The starting design was a 77-residue minibinder that lay against its target, a phage tail assembly protein, with its N-terminal loop and first two helices. All structures and changes in binding described here were predicted by computation, and none was measured.

Target sequence: MAKLPDYLKFNHETGHCDITLSRPLKIAGVDVSVLRMREPTVADQEIASDMGGSDAAREIQTFANLCEQAPDDIRRLPLKDYKRLQSAYISFLD

Starting design: NNFFYFFSFGFRVFMFVYLFERYRRRGGDEGLEELLEEVVESMSDEELEEMKEEIAEYYDDEDLMEFLERLVEEKNA

Computed backbone of the complex, before any changes:
């Protein structure tokens, strides 16, 4: 069985994935080291498909919604941590 | 309706590589193969050529390249 990256922790009962960031992100004055992504649904894809803007903007908004964060906070992630969100999303598809 | 088409090209390449790693580690997987096929189906011929170039440049993985080329051939059959 393929092993998930160390920074992803899935909870099968709640359907969330906890994503450990490589370094804390300051959100509303608080250091956040873990983002929690809920399982994407068809409705989430439909909402993203209906958005205007660039592919990148839609993707950022999708992750913001799934993690219940502001898009601007997602935009402030280091690229390596943004890729951790991408990995979490992909892992839900498996 | 292929739901991968609204994702950026770069993310779709990353998806393909990530899913292939899981596919390979499992020794094959029908569900993962279907996802991999859907990623290829979401791409134009120009995007598929660009993906091959990126894989050759950044990943240097003969198994990945061979698998991608097989799926592209099947798409065009």
């Amino acid at each position: 069985m393929a092993k998930l990256p160390d920074y992803l922790k899935f909870n099968h009962e709640t359907g969330h994935c906890d994503i450990t960031l490589s370094r804390p992100l300051k959100i509303a004055g608080v250091d956040v080291s873990v983002l929690r992504m809920r399982e994407p649904t068809v409705a989430d894809q439909e909402i993203a498909s209906d958005m205007g803007g660039s592919d990148a903007a839609r993707e950022i908004q999708t992750f913001a919604n799934l993690c219940e964060q502001a898009p601007d906070d997602i935009r402030r992630l280091p690229l390596k941590d943004y890729k951790r969100l991408q990995s979490a999303y992909i892992s839900f598809l498996d | 309706n292929n739901f991968f088409y609204f994702f950026s090209f770069g993310f779709r390449v990353f998806m393909f590589v990530y899913l292939f790693e899981r596919y390979r580690r499992r020794g094959g997987d029908e569900g993962l193969e279907e996802l991999l096929e859907e990623v290829v189906e979401s791409m134009s011929d120009e995007e598929l050529e660009e993906m091959k170039e990126e894989i050759a440049e950044y990943y240097d993985d003969e198994d990945l390249m061979e698998f991608l080329e097989r799926l592209v051939e099947e798409k065009n059959a």

In the binder's loop, Phe3, Phe4, Phe6 and Phe7 spread over target residues Gln45, Ala48, Glu59, Tyr89 and Leu93. The first helix set Phe11 among the target's Glu59, Phe63, Gln86, Tyr89 and Ile90, while binder residues Phe14, Met15, Tyr18 and Leu19 gathered around that same isoleucine. Farther along, the binder's Arg22 and Arg26 formed salt bridges with the target's terminal Asp94. From the second helix, Leu32 and Leu35 met target Asp94 and Leu93, respectively. Each mutant was made from the best binder available at that point, called the parent sequence, and compared with it.

## Ser8Thr

The loop change Ser8Thr was predicted to bind better than the starting design. Serine had only grazed target Asp55 and Glu59. Threonine rested against both and against Ala56, and made backbone and side-chain hydrogen bonds to Glu59, although binder Phe6 lost its backbone hydrogen bond to target Arg58. The added methyl group probably improved packing while leaving the hydroxyl available. This mutant became the parent sequence.

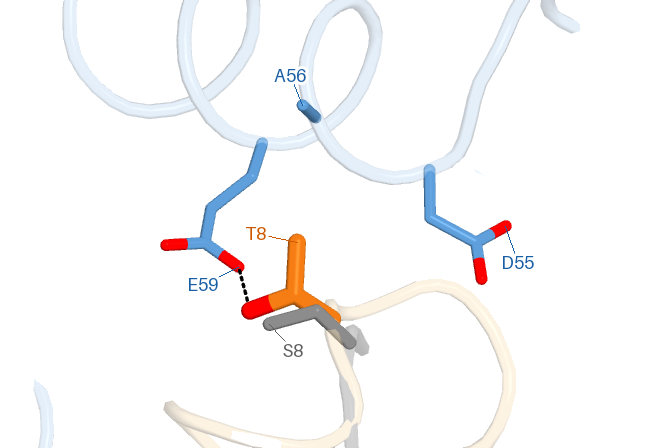
Ser8Thr beside target Asp55, Ala56 and Glu59, with the old side chain in gray, the new one in orange and target residues in blue. The close-ups each come from a single predicted structure, whose polar contacts are dashed; some don't hold up in repeat predictions, and the text doesn't count them.

## Leu32Ala

With Leu32Ala, in the second helix, predicted binding was far worse. Leucine had leaned on target Asp94, and the mutant could not be placed reliably on the target. Cutting the side chain back to a methyl group may have removed support for that contact or for the binder's own helices.

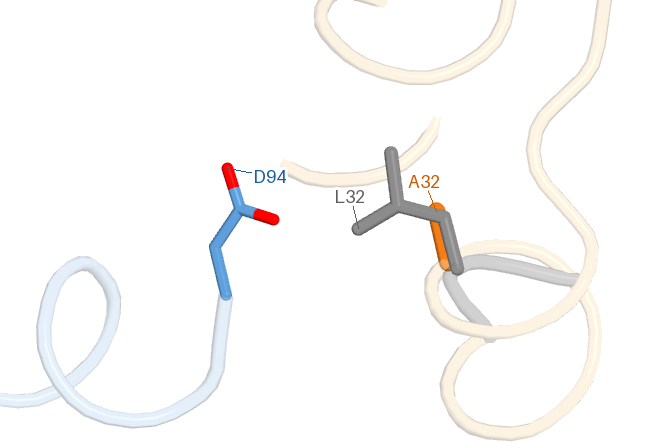
Leu32Ala near target Asp94, with the mutant laid onto the parent's pose.

## Phe6Tyr/Thr8Ile

The double mutant Phe6Tyr/Thr8Ile was predicted to bind far worse. In the parent, Phe6 touched target Ala48 and Ser49, and Thr8 hydrogen-bonded to target Glu59. Isoleucine lacks the hydroxyl for the side-chain bond, but no dependable complex emerged, and the loss could not be assigned to either change.

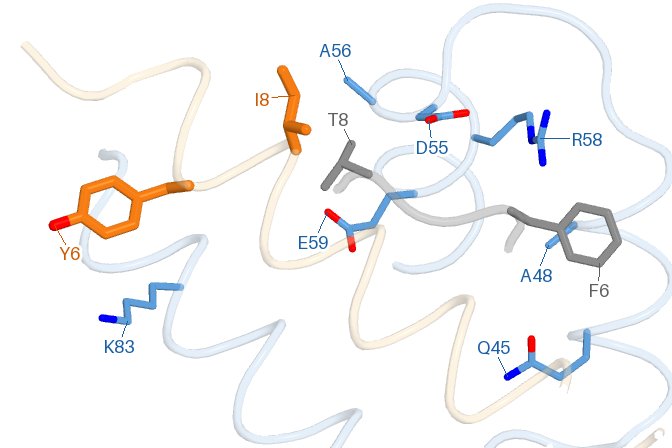
Phe6Tyr/Thr8Ile among target residues including Gln45, Ala48, Asp55, Ala56 and Glu59.

## Leu32Val

Leu32Val gave a mutant expected to bind worse. The shorter valine only brushed target Asp94, against which leucine had been seated. Together with the larger loss for alanine, this suggested that the reach of the side chain mattered here.

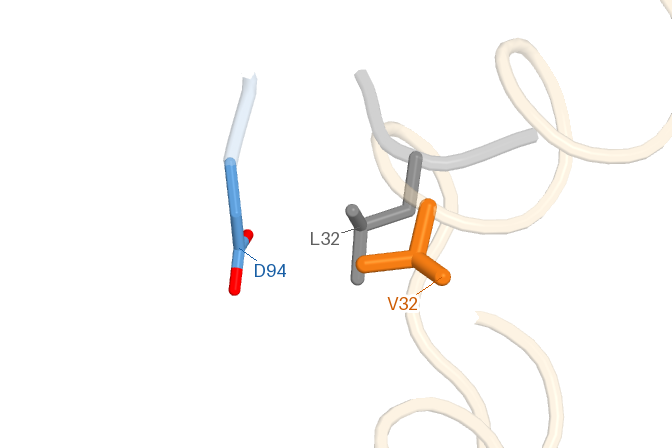
Leu32Val next to target Asp94.

## Phe6His/Phe11Val

Combining Phe6His/Phe11Val made computed binding much worse. The changes replaced the ring lying on target Ala48 and Ser49 and the one enclosed by target Phe63, Tyr89 and their neighbours. Valine might have underfilled the latter site, but the mutant's position was uncertain and neither change was tested alone.

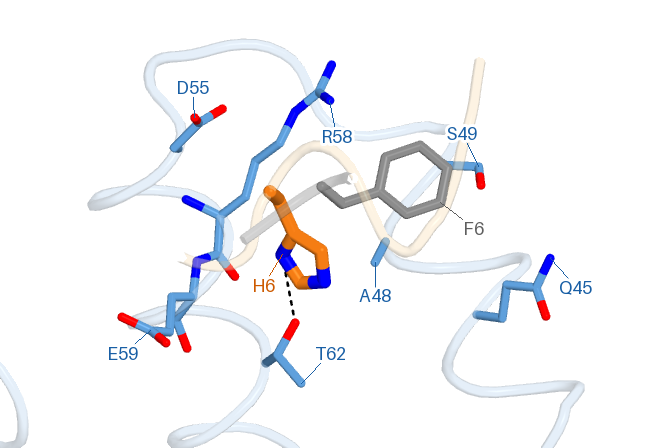
Phe6His with target Gln45, Ala48, Ser49, Asp55, Arg58, Glu59 and Thr62.

## Phe3Arg/Arg26Tyr

For Phe3Arg/Arg26Tyr, the prediction was far worse binding. Binder Phe3 had met target Gln45 through packing and a backbone hydrogen bond, and Arg26 had paired with target Asp94. Tyrosine cannot form that salt bridge, and arginine put a charge in place of a nonpolar ring. Either could have contributed, and the model settled on no trustworthy arrangement.

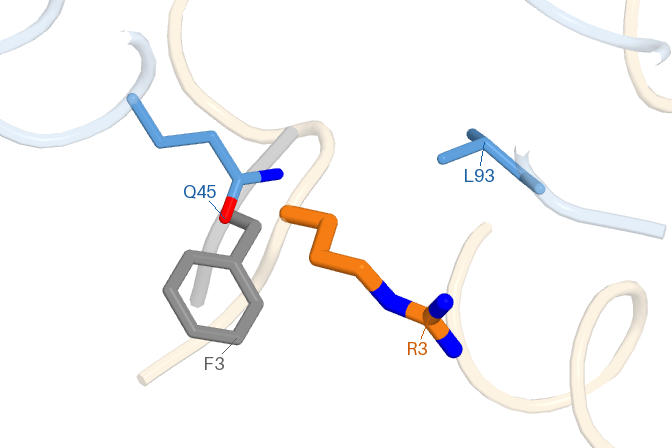
Phe3Arg with target Gln45 and Leu93.

## Phe6Val

The loop mutant Phe6Val was predicted to bind better. Valine touched target Ala48 and Ser49 just as phenylalanine had, so the contacts did not explain the gain. A compact side chain may simply have sat more easily against these small residues. The change was carried forward with Ser8Thr.

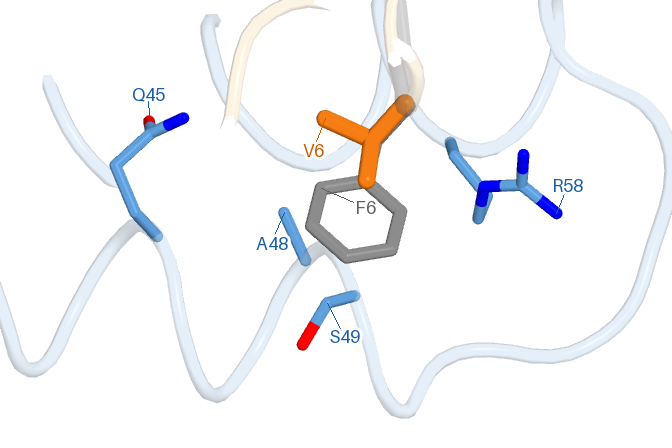
Phe6Val beside target Gln45, Ala48, Ser49 and Arg58.

## Phe11Met/Leu35Ala

Modelled binding was much worse for Phe11Met/Leu35Ala. A flexible chain replaced the ring facing target Phe63 and Tyr89, and a methyl group replaced the leucine against target Leu93. Both plausibly reduced nonpolar packing, but the complex was too uncertain to inspect and their effects could not be separated.

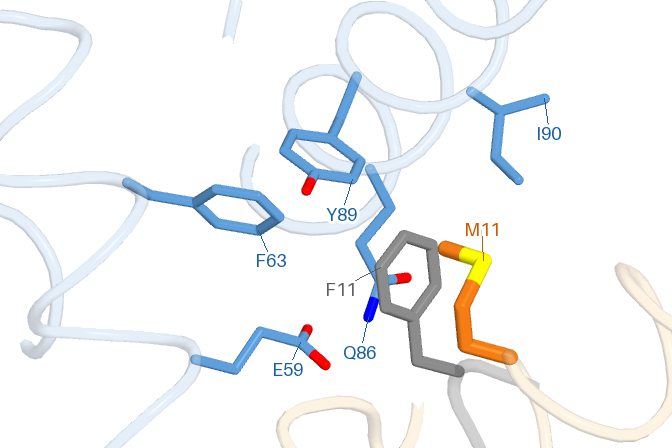
Phe11Met among target Glu59, Phe63, Gln86, Tyr89 and Ile90.

## Phe11Leu

On its own, Phe11Leu was predicted to bind far worse, and it left no well-defined complex. Leucine is hydrophobic but lacks the broad, flat face that phenylalanine had offered to target Phe63, Tyr89 and Ile90. The site appeared to select for shape as well as nonpolar character.

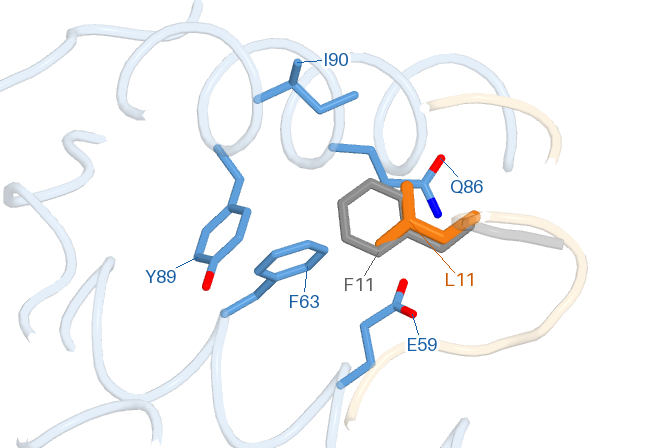
Phe11Leu with target Glu59, Phe63, Gln86, Tyr89 and Ile90.

## Phe7Ile

Phe7Ile left the binder with far worse predicted binding. In this parent, the loop's Phe7 ring spanned target Gln45, Glu59, Thr62 and Tyr89, whereas the mutant had no reliable placement. A shorter, branched side chain probably could not cover the same surface, even though one had suited the adjacent position.

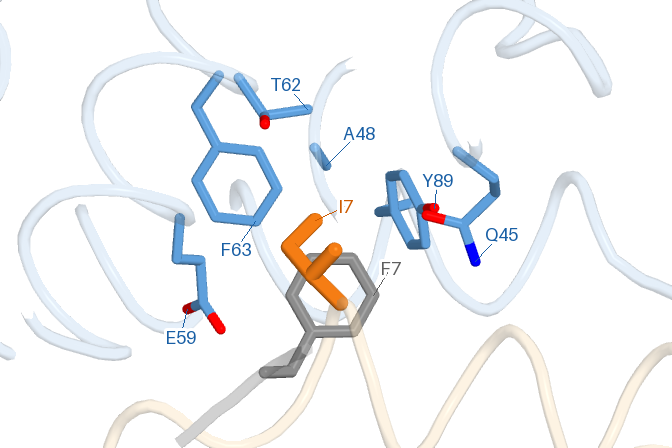
Phe7Ile among target Gln45, Ala48, Glu59, Thr62, Phe63 and Tyr89.

## Phe11Pro/Leu32Thr

The pair Phe11Pro/Leu32Thr was expected to bind much worse. Proline removed the ring beside target Phe63 and Tyr89 and could have distorted the first helix, while threonine shortened the side chain that reached target Asp94. Both positions had already proved sensitive, and no credible complex was available to show what had shifted.

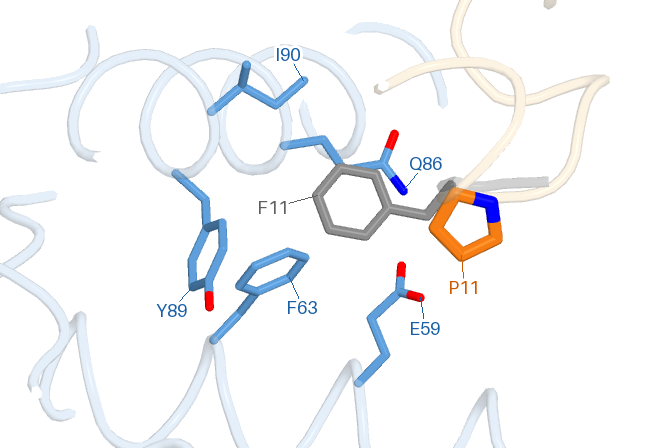
Phe11Pro laid onto the parent's pose, with target Glu59, Phe63, Gln86, Tyr89 and Ile90.

## Phe7Tyr/Leu32Glu

With Phe7Tyr/Leu32Glu, the design was computed to bind far worse. One change added a hydroxyl to the ring against target Glu59 and Tyr89, and the other put an acid where leucine had met target Asp94. Crowding and charge repulsion were both possible causes, but the mutant's binding geometry remained unresolved.

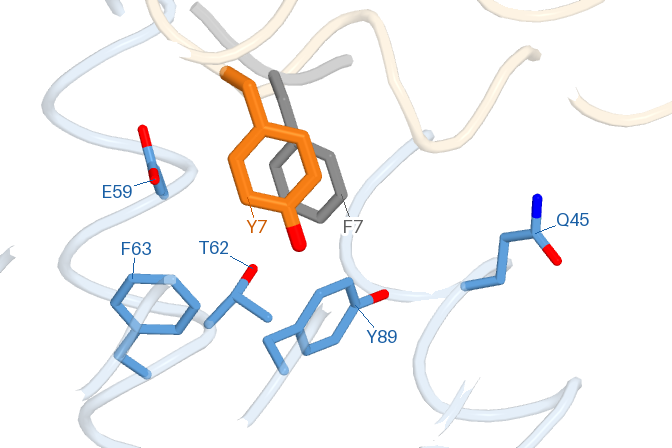
Phe7Tyr with target Gln45, Glu59, Thr62, Phe63 and Tyr89.

## Thr8Ser

The reversion Thr8Ser was predicted to bind worse. Serine kept the hydrogen bonds to target Glu59, and binder Val6 gained a backbone hydrogen bond to target Arg58, but the packing against target Asp55, Ala56 and Glu59 disappeared. This pointed to the methyl group as the source of threonine's advantage.

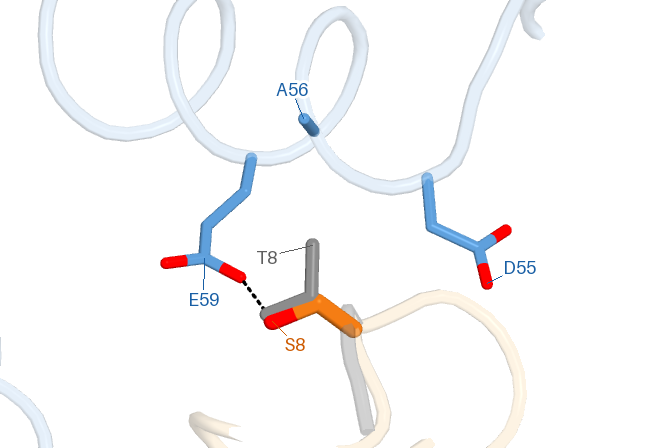
Thr8Ser beside target Asp55, Ala56 and Glu59.

## Leu19Met

In the first helix, Leu19Met led to worse predicted binding. Methionine retained leucine's contact with target Ile90 and also reached Leu93, while binder Val6 lost touch with target Ala48. That distant loss, or the cost of ordering a flexible side chain, may have outweighed the added contact.

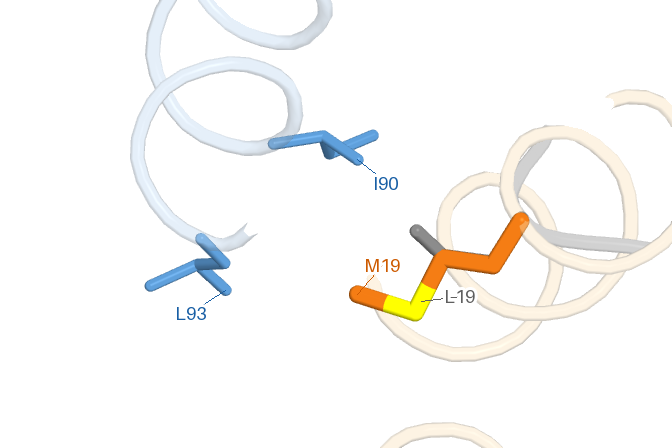
Leu19Met near target Ile90 and Leu93.

## Phe11Tyr

The Phe11Tyr mutant was modelled as binding far worse. Tyrosine stayed in the site and hydrogen-bonded to the backbone of target Gln86, but lost contact with Ile90. Binder Phe14 also came away from target Gln86 and Ile90, and binder Arg22 lost a hydrogen bond to target Ser91. Accommodating the hydroxyl seemed to have unseated the first helix.

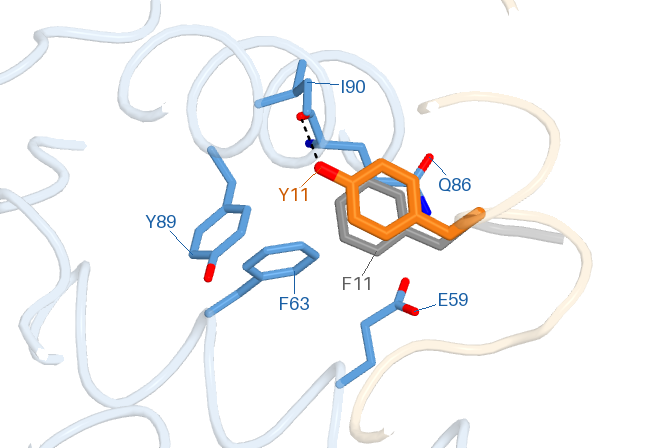
Phe11Tyr among target Glu59, Phe63, Gln86, Tyr89 and Ile90.

## Leu35Ile/Lys52Val

Leu35Ile/Lys52Val left predicted binding about the same. Isoleucine preserved leucine's contact with target Leu93, and position 52, in the binder's third helix, had no lasting contact with the target before or after. The parent sequence was retained.

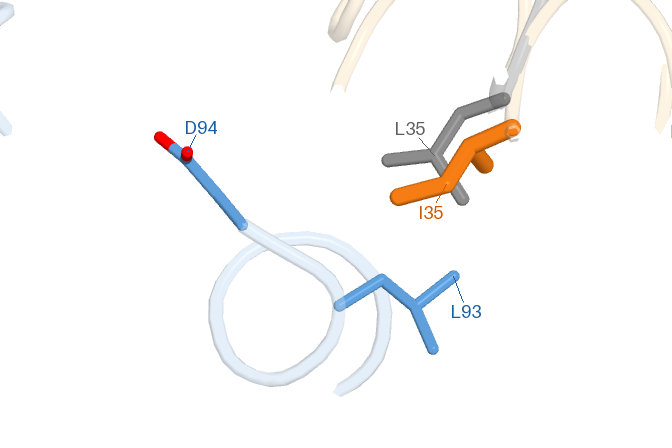
Leu35Ile beside target Leu93 and Asp94.

## Tyr5Thr/Tyr18Thr

Together, Tyr5Thr/Tyr18Thr gave a mutant predicted to bind better. Loop position 5 exchanged a glancing contact with target Ser49 for one with Arg58. In the first helix, Thr18 kept tyrosine's contact with target Ile90 but gave up Ser87. Meanwhile, binder Phe3 gained packing against target Val42 and a backbone hydrogen bond to Gln45. The smaller residues may have let the loop settle more closely, although neither could be credited alone. Both entered the parent sequence.

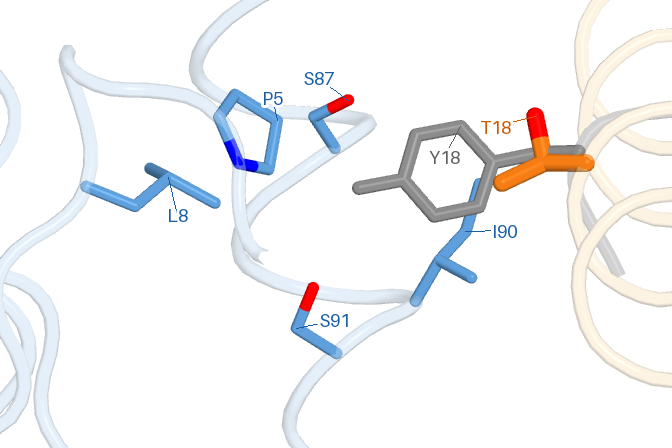
Tyr18Thr with target Pro5, Leu8, Ser87, Ile90 and Ser91.

## Glu66Ala

After Glu66Ala, computed binding was essentially unchanged. Neither glutamate nor alanine at this position in the fourth helix engaged the target steadily, which fitted the neutral result. The change was not kept.

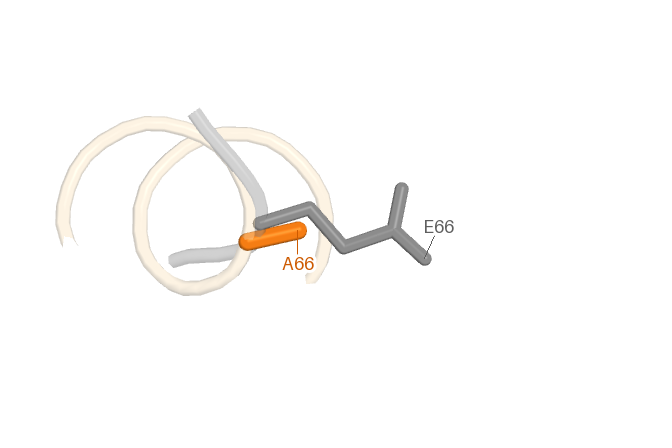
Glu66Ala, with no target residue close enough to be drawn.

## Phe7His

Phe7His was predicted to bind much worse. Phenylalanine had lain against target Glu59 and Tyr89. Histidine stayed on Tyr89 and hydrogen-bonded to it, but lost Glu59, and binder Val6 parted from target Ala48. The new bond apparently did not compensate for the packing lost with a smaller, more polar ring.

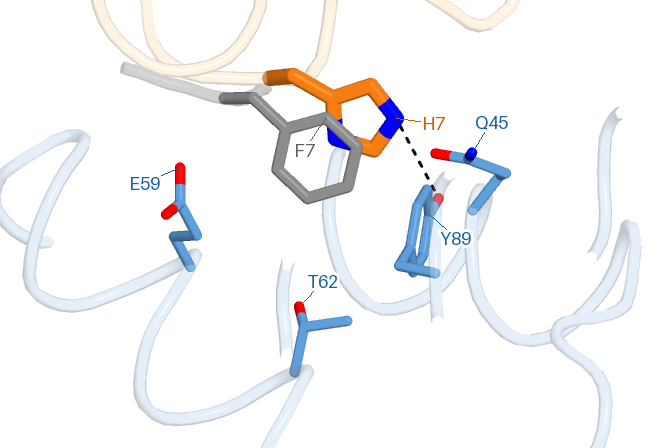
Phe7His with target Gln45, Glu59, Thr62 and Tyr89.

## The resulting design

The best design carried Tyr5Thr/Phe6Val/Ser8Thr/Tyr18Thr. It was predicted to bind far better than the starting design, and its interface was modelled with confidence.

Final sequence: NNFFTVFTFGFRVFMFVTLFERYRRRGGDEGLEELLEEVVESMSDEELEEMKEEIAEYYDDEDLMEFLERLVEEKNA

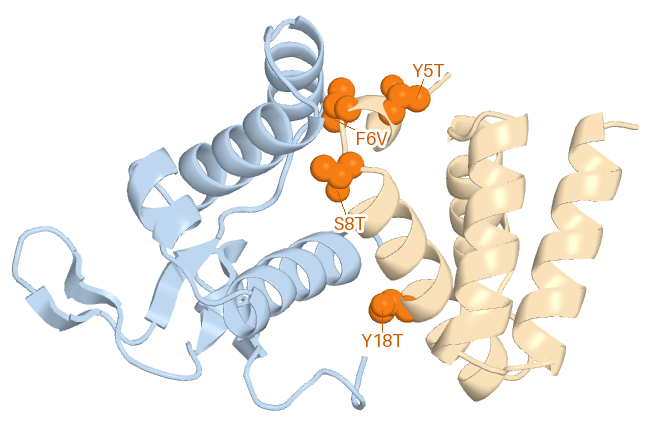
The whole final complex, with the target in pale blue, the binder in pale orange and the side chains that differ from the start as orange spheres.

## What the target asked of a binder

The predictions favored phenylalanine at binder positions 7 and 11, against the target surface around Glu59, Phe63 and Tyr89. Every mutant that replaced either ring fared far worse, including those that gained a hydrogen bond. They also favored threonine at position 8, which combined hydrogen bonds to target Glu59 with close packing, and leucine over shorter side chains at position 32.

Around these, the preferred model covered target Ile90 and Leu93 with the binder's nonpolar Phe4, Phe14, Met15, Leu19 and Leu35, with isoleucine apparently tolerated at 35. Binder Phe3 lay on target Val42 and Gln45, and binder Arg22 and Arg26 paired with target Asp94, although none of these was changed alone. Smaller side chains were favored at position 6, as valine, and jointly at positions 5 and 18, as threonine. The predictions argued against aliphatic or polar substitutes for the rings at 7 and 11, against methionine at 19, and against accepting a new contact at the expense of existing packing.